# A minibinder against a bacterial DNA methylation repair enzyme

The target was a bacterial methylated-DNA–[protein]-cysteine S-methyltransferase, which repairs DNA by transferring a methyl group from a damaged base onto its own cysteine.

Target sequence: MTETIRYALGESSLGTFVAATSARGLVAFEFVDTRPAAALALGARFAGAALIDDAAGLRPVLGTLAAVIDNPVADPGLPLDPRGTDYQIRVWEALRSVPAGRTTSYGEIASRLGAPREAREVGEACAANTIAILIPCHRVLKKDGSLSGYRWGFRRKRQLIAREQAAATFQLA

Starting 66-residue binder: MNPEENKDPESYARMFRSIPPEELRVMEAENLKDYPDPADRARLRAAFEVKIRKNEARRRRERRRR

Predicted starting complex, target first:
């Protein structure tokens, strides 16, 4: 049986991105440089799937995701279909409970998962995330509060955090 | 709170043990875009190359165990 994955590129304030969906929901949301690079990455990740370029069908999803990049505090209600190891799934679920405007550390996530010595493994799971923002790996910092890297560049990570914090400050004022 | 700019570029790569080499190359390329200082870029490249080599060697050992 061949799975169908539909994908399309969108534009945003932080650059070009690809969105990909399965029948269950969003399987990928990543910043990319070009369509060929996006298609190559999806083909490698979803080997054996039928990849369909479907810009028209995904236009509402692309619009929603571009808006999420602009205002990452919003919850768009999109179903997600994260694909990974059992450990990665546990880390990503823990990340989704970190609210916009807040940050956490790799060690705090590890402690919540019952494995306080696994901060490095948490960082590795964060880097494996291919659903940007909605699985909020950008909200995880080093213990001292400084940025680590980010799968899509630390400057994007910094901007997303700043946007979330600005929105939280406005609401409190 | 203003997160500081990441001044230790090689620390990111040091976290990785199991990420496939081809993915590490993509992550390296993307993170290099944010480091204009040649010394920072050199440290980032060196750290990623260590991990790429380790993960290639691990993959070879796993294939031989079949």
């Amino acid at each position: 049986m061949t799975e169908t994955i539909r994908y399309a590129l969108g534009e945003s304030s932080l650059g070009t991105f690809v969105a990909a969906t399965s029948a269950r929901g969003l399987v990928a949301f990543e910043f990319v440089d070009t369509r060929p690079a996006a298609a190559l990455a999806l083909g490698a990740r979803f080997a054996g799937a039928a990849l369909i370029d479907d810009a028209a069908g995904l236009r509402p999803v692309l619009g929603t995701l571009a808006a999420v990049i602009d205002n990452p505090v919003a919850d768009p209600g999109l179903p997600l279909d994260p694909r990974g190891t059992d450990y990665q799934i546990r880390v990503w679920e823990a990340l989704r409970s970190v609210p916009a405007g807040r940050t956490t550390s790799y060690g705090e996530i590890a402690s919540r998962l019952g494995a306080p010595r696994e901060a490095r493994e948490v960082g590795e799971a964060c880097a494996a995330n291919t659903i940007a923002i909605l699985i909020p790996c950008h909200r995880v910092l080093k213990k001292d509060g400084s940025l680590s890297g980010y799968r899509w560049g630390f400057r994007r990570k910094r901007q997303l955090i700043a946007r979330e914090q600005a929105a939280a400050t406005f609401q409190l004022a | 709170m203003n997160p500081e700019e990441n001044k230790d570029p090689e620390s990111y790569a040091r976290m990785f043990r199991s990420i496939p080499p081809e993915e590490l190359r993509v992550m390296e390329a993307e993170n290099l875009k944010d480091y204009p200082d040649p010394a920072d870029r050199a440290r980032l490249r060196a750290a990623f190359e260590v991990k790429i080599r380790k993960n290639e060697a691990r993959r070879r050992r796993e294939r031989r165990r079949r």

The site centred on the target's loop from Gly145 to Gly153, flanked by helices carrying Arg120 to Ala128 and Phe154 to Arg158. All structures and binding effects were computational predictions, with no experimental measurement behind them. Each step made one substitution in the parent, the best binder up to that point.

## The target's central loop and neighbouring helices

Step 1 made Tyr12Trp in the binder's first helix, where tyrosine lay against target Gly149 and Tyr150 and hydrogen-bonded to the Arg151 backbone. Set against the parent, the variant had inferior predicted binding. It could not be placed reliably, perhaps because the larger indole could not reproduce tyrosine's fit and hydrogen bond.

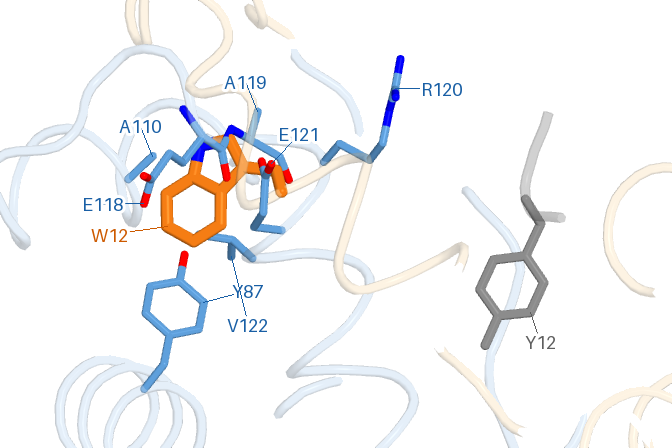
Tyr12Trp overlaid on the parent's pose near target Tyr87, Glu118 and Arg120, with the old side chain gray, the new one orange and target residues blue. Each close-up shows one of several predicted models, with close polar atoms joined by dashes; a bond that most other predictions lack is treated as absent in the text.

Step 2 examined Tyr35Asn, in a binder loop where the ring rested on target Phe154. Predicted binding was diminished. No dependable pose emerged; a short amide probably could not replace tyrosine against this aromatic surface.

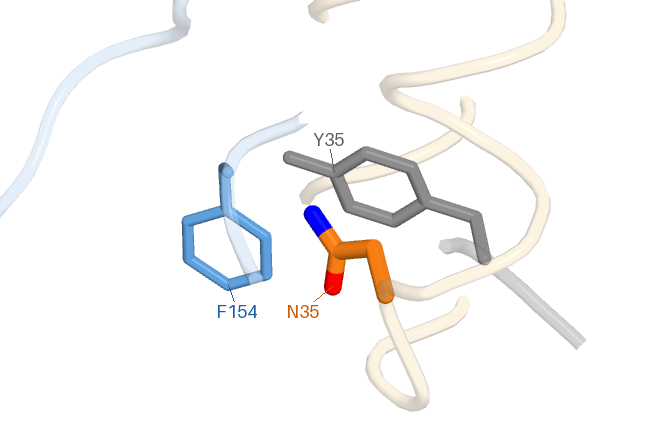
Tyr35Asn beside target Phe154.

Step 3 introduced Met15Phe, replacing a first-helix side chain that covered target Gly123. This was predicted to make a poorer binder. Its placement was uncertain, though a rigid ring may fit a helix surface less readily than flexible methionine.

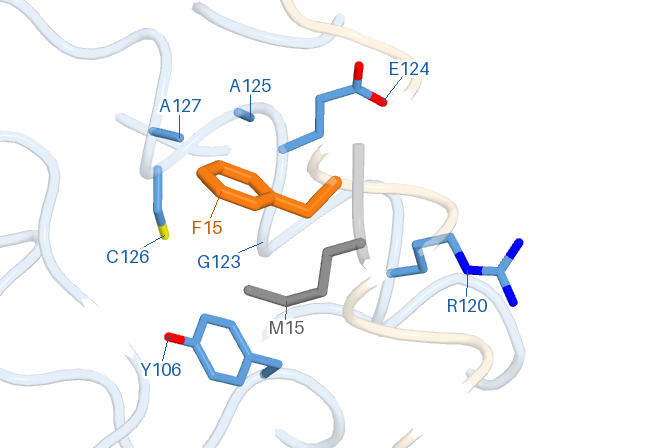
Met15Phe overlaid on the parent's pose near target Arg120, Gly123 and Glu124.

Step 4 made Met27Asn in the binder's second helix, where methionine leaned on target Arg151. The computed verdict was detrimental, and the complex was poorly defined. Arginine has a hydrocarbon stem, which the shorter, polar asparagine would probably cover less well.

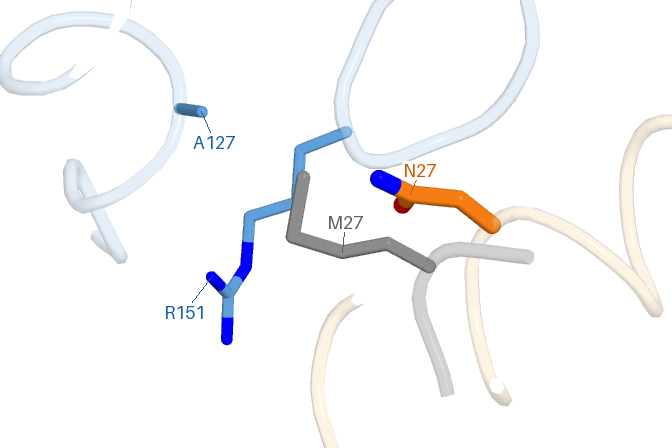
Met27Asn overlaid on the parent's pose near target Ala127 and Arg151.

Step 5 tried Tyr12Val, removing the ring that lay on target Gly149 and Tyr150. The variant was expected to bind less tightly than the parent. No clear arrangement was found, and valine presumably lacked both the reach and the hydrogen-bonding group.

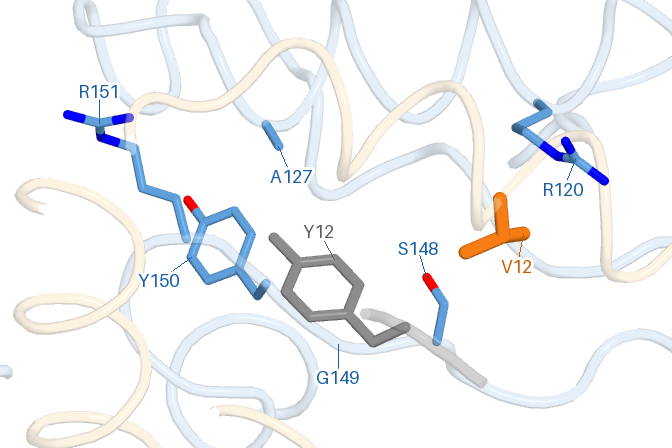
Tyr12Val overlaid on the parent's pose near target Gly149, Tyr150 and Arg151.

Step 6 placed Tyr12Glu at the binder's hydrogen bond to the target Arg151 backbone. The variant showed poorer predicted binding and no trustworthy pose. A polar tip alone seemed insufficient, and a carboxylate is costly to bury.

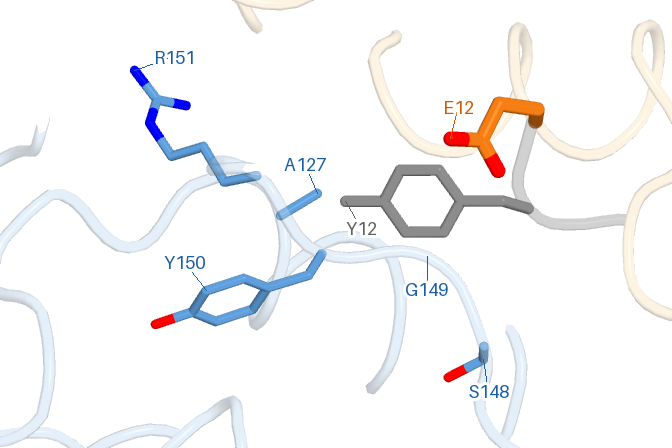
Tyr12Glu with target Gly149, Tyr150 and Arg151.

Step 7 made Tyr12Met, exchanging the ring against the target's loop for a flexible nonpolar chain. Compared with the parent, modelled binding was inferior. The docking was unresolved, but hydrophobic length alone apparently could not stand in for tyrosine.

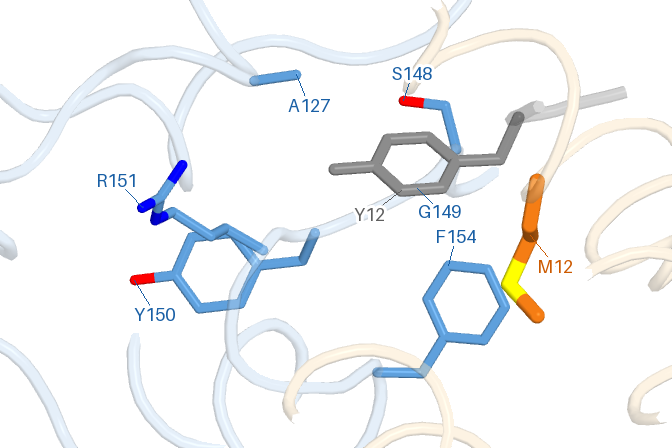
Tyr12Met with target Gly149, Tyr150, Arg151 and Phe154.

## The loop backbone and its flanks

Step 8 examined Asn31Asp, at a second-helix amide that hydrogen-bonded to the backbone of target Tyr150. Computed binding was diminished, with no settled pose. Aspartate has nearly the same shape but cannot normally donate a hydrogen bond, so it may have left a backbone carbonyl facing a negative charge.

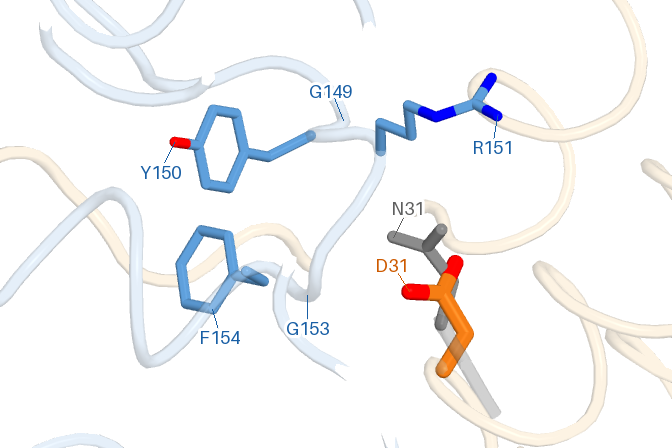
Asn31Asp with target Tyr150, Arg151 and Gly153.

Step 9 introduced Phe16Leu just after the binder's first helix, where the ring met target Ala127. It was predicted to leave a far poorer binder, and its position on the target was indeterminate. That modest contact hardly explained so large a loss; the ring may also have supported the binder's fold.

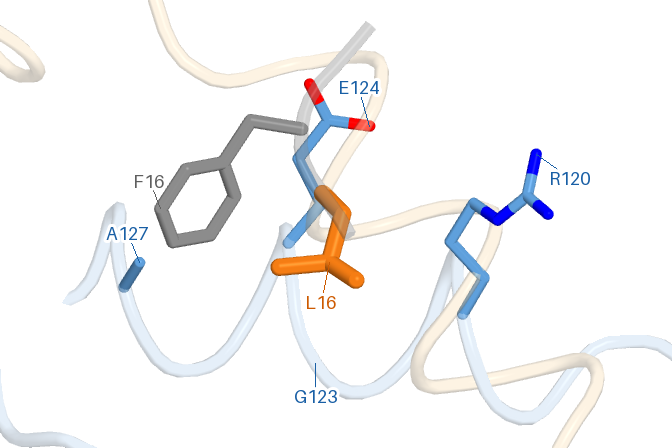
Phe16Leu overlaid on the parent's pose near target Gly123, Glu124 and Ala127.

Step 10 made Tyr35Phe, removing only the hydroxyl from the ring on target Phe154. The prediction judged it detrimental and gave no firm pose. Since asparagine had also fared worse, both ring and hydroxyl seemed to matter, although the contacts revealed no role for the hydroxyl.

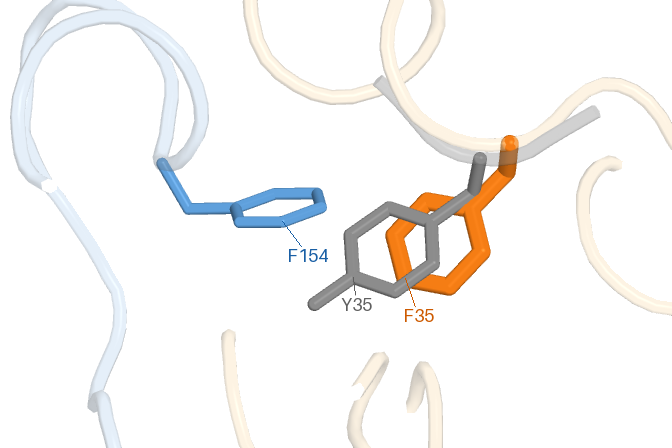
Tyr35Phe beside target Phe154.

Step 11 tried Tyr12Arg, replacing the tyrosine hydrogen-bonded to the target Arg151 backbone. The variant was expected to bind more weakly than the parent and could not be docked convincingly. Arginine can donate hydrogen bonds, but its geometry differs and its charge may have been unwelcome near target Arg151.

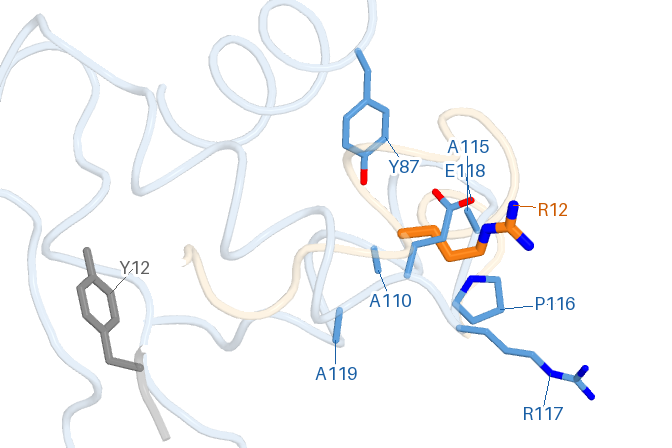
Tyr12Arg overlaid on the parent's pose near target Tyr87, Arg117 and Glu118.

Step 12 made Pro36Leu, at a binder loop residue that only grazed target Arg155. The variant showed much poorer predicted binding and no credible pose. The contact could not account for this, but proline's constrained backbone may have positioned the neighbouring binder residues Asp34 and Tyr35.

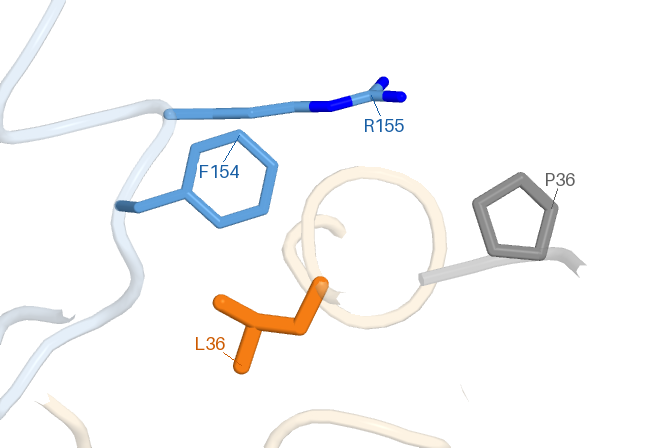
Pro36Leu overlaid on the parent's pose near target Phe154 and Arg155.

Step 13 put Tyr12Ile at the contact with target Gly149 and Tyr150. Beside the parent, its predicted binding was inferior and its placement unreliable. Every replacement tried here had fared worse, suggesting that the loop needed tyrosine's particular combination of flat ring and well-placed hydroxyl.

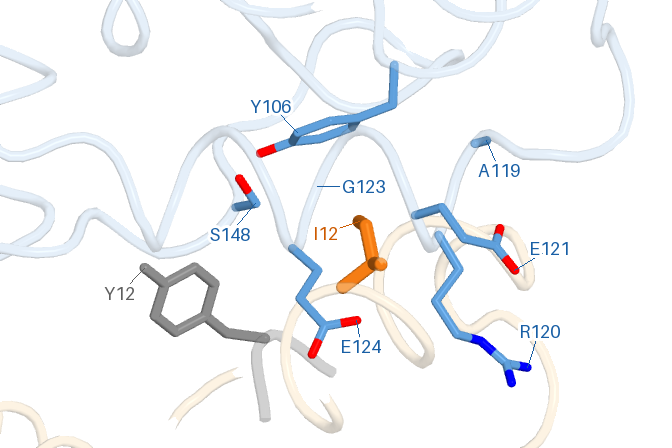
Tyr12Ile overlaid on the parent's pose near target Tyr106, Arg120 and Ser148.

## The charged rim

Step 14 examined Glu5Asp in the binder's N-terminal loop, where glutamate lay against target Phe154 and formed a salt bridge with Arg158. Predicted binding was enhanced, and the variant became the parent. Asp5 merely brushed target Lys142, so its own contacts did not explain the gain. The shorter side chain may have let the loop settle differently.

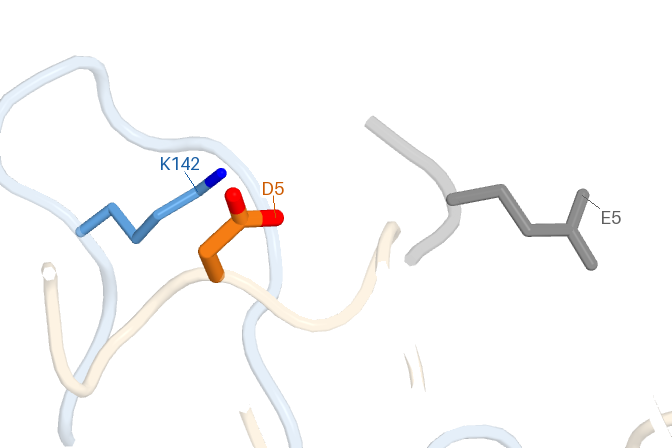
Glu5Asp near target Lys142, with the old binder laid onto the new pose.

Step 15 introduced Glu30Tyr in the binder's second helix. The glutamate touched target Phe31 and Trp152 and paired with Arg156, despite lying near the like-charged Asp33. The change was predicted to give a poorer binder. Tyr30 met target Trp152 and hydrogen-bonded to Asp33, but the salt bridge was gone and the pose shifted. Binder Asn31 gained contacts with target Gly153 and Phe154, while binder Tyr12 lost its packing on Tyr150 and its bond to Arg151. These losses probably outweighed relief of the repulsion.

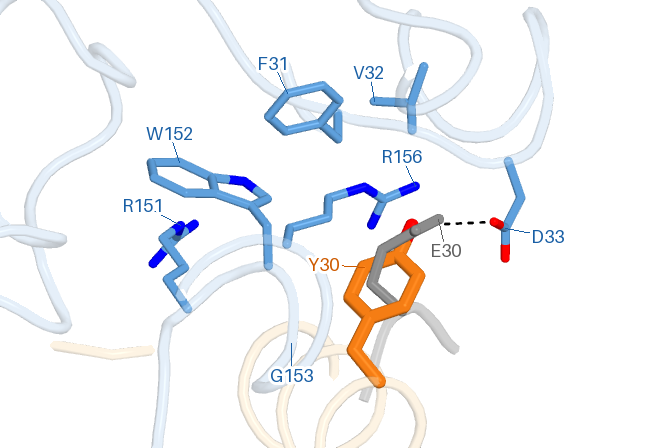
Glu30Tyr with target Phe31, Asp33, Trp152 and Arg156.

Step 16 made Glu23Trp in the same helix. In this parent, the glutamate touched target Ala41 and bridged Arg45 and Arg151, close to the target's own Glu30. The computed verdict was detrimental. Trp23 lay against target Arg45 and Ala128 in a shifted pose, where binder Phe16 and Arg17 reached target Glu124. Binder Tyr12 lost a hydrogen bond to the Tyr150 backbone, and binder Ile19 and Glu22 left target Ala127 and Ala44. The bulky ring apparently did not repay these losses and the missing salt bridges.

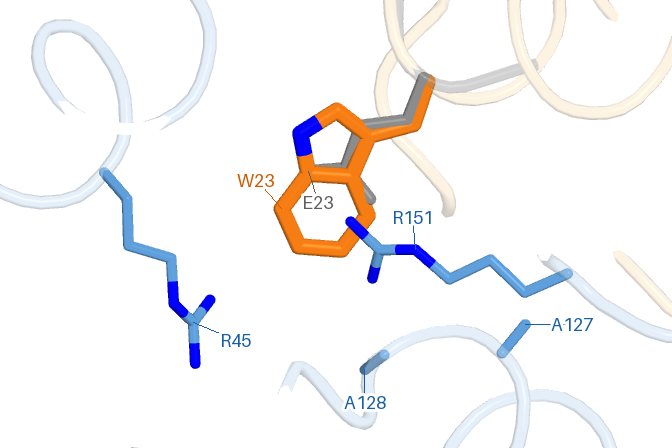
Glu23Trp near target Arg45, Ala128 and Arg151, with the old binder laid onto the new pose.

Step 17 tried Glu23Leu, removing the same bridges to target Arg45 and Arg151. The variant was expected to bind about as tightly as the parent, which was retained. Leu23 rested on Arg151, and the pose shifted with the same losses at binder Tyr12, Ile19 and Glu22, while binder Met15 gained a contact with target Tyr106. The charge therefore seemed dispensable, and tryptophan's disadvantage more likely came from its size or shape.

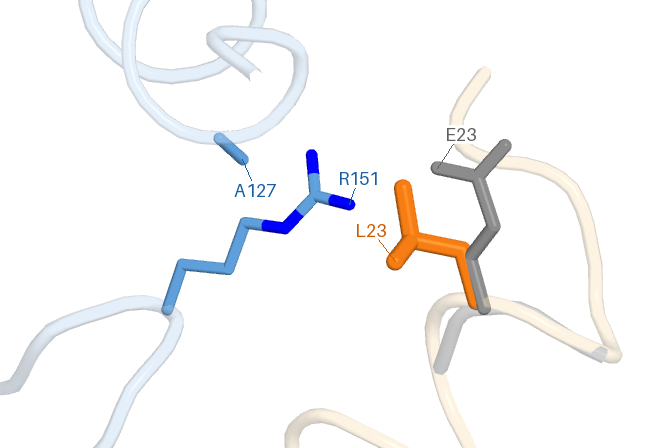
Glu23Leu near target Ala127 and Arg151, with the old binder laid onto the new pose.

## The binder's N-terminal segment

Step 18 made Ser11Glu in the first helix, where serine had no consistent contact with the target. The variant showed better predicted binding and became the parent. Glu11 formed a salt bridge with target Lys142, and binder Glu23 was no longer close to target Glu30. These electrostatic changes probably outweighed the loss of the bond from binder Tyr12 to Tyr150 and of binder Phe16's contact with Ala127.

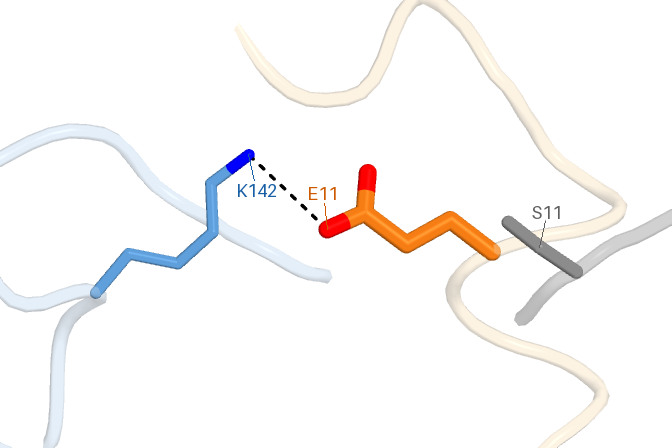
Ser11Glu with target Lys142.

Step 19 introduced Lys7Ile, at a loop lysine that made no lasting contact with the target. Set against the parent, the variant had superior predicted binding and was kept. Ile7 nestled against target Leu147, Ser148, Gly149 and Phe154, and binder Tyr12 regained its hydrogen bond to the Tyr150 backbone. The branched hydrocarbon likely filled an unused, largely nonpolar patch and steadied the adjacent helix.

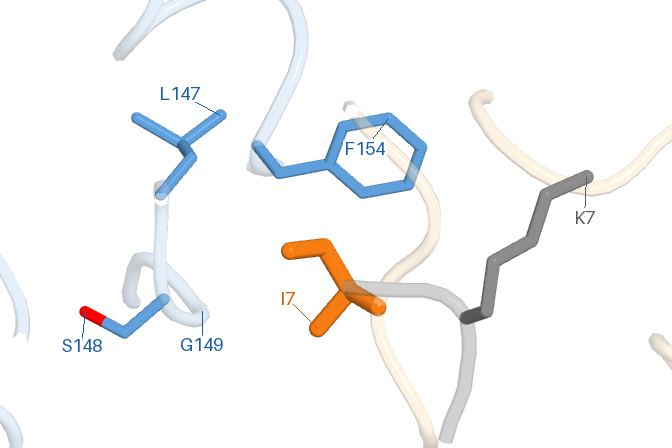
Lys7Ile with target Leu147, Ser148, Gly149 and Phe154.

## The whole interface

The best design carried Glu5Asp, Ser11Glu and Lys7Ile, and its predicted binding was far better than that of the starting binder. In its confidently modelled interface, binder Asp5 paired with target Arg158, whereas the bridge from binder Glu11 to Lys142 was no longer evident.

Final sequence: MNPEDNIDPEEYARMFRSIPPEELRVMEAENLKDYPDPADRARLRAAFEVKIRKNEARRRRERRRR

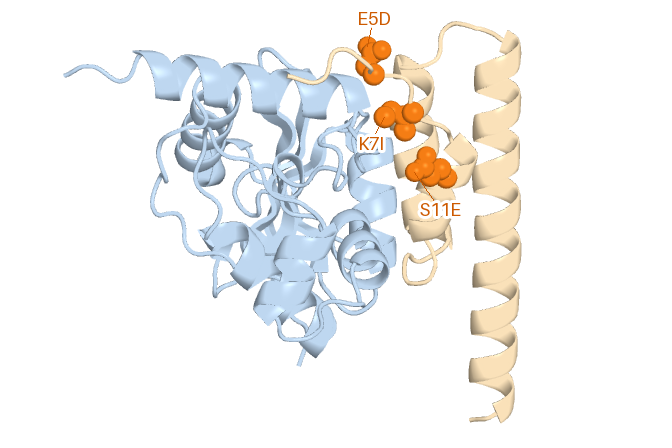
The final complex, with the target pale blue, the binder pale orange and side chains that differ from the start as orange spheres.

The predictions favored a binder that gripped the backbone of the target's Gly149–Arg155 stretch. Binder Tyr12 and Asn31 hydrogen-bonded to Tyr150 and Arg151, and binder Asp34, which was never varied, to Phe154 and Arg155. Around them, the models preferred nonpolar packing: binder Ile7 on the Leu147 and Phe154 patch, Met15 over Gly123, Met27 along Arg151 and Tyr35 on Phe154.

At the target's basic rim, the predictions favored acidic binder residues, namely Asp5, Glu11 and Glu30, while position 23 accepted either glutamate or leucine. They argued against replacing Tyr12 or Tyr35, charging position 31, shortening Met27, or putting aromatic bulk at positions 15, 23 and 30. Above all, they favored keeping binder Phe16 and Pro36, whose replacement by leucine caused the largest predicted losses despite their modest contact with the target.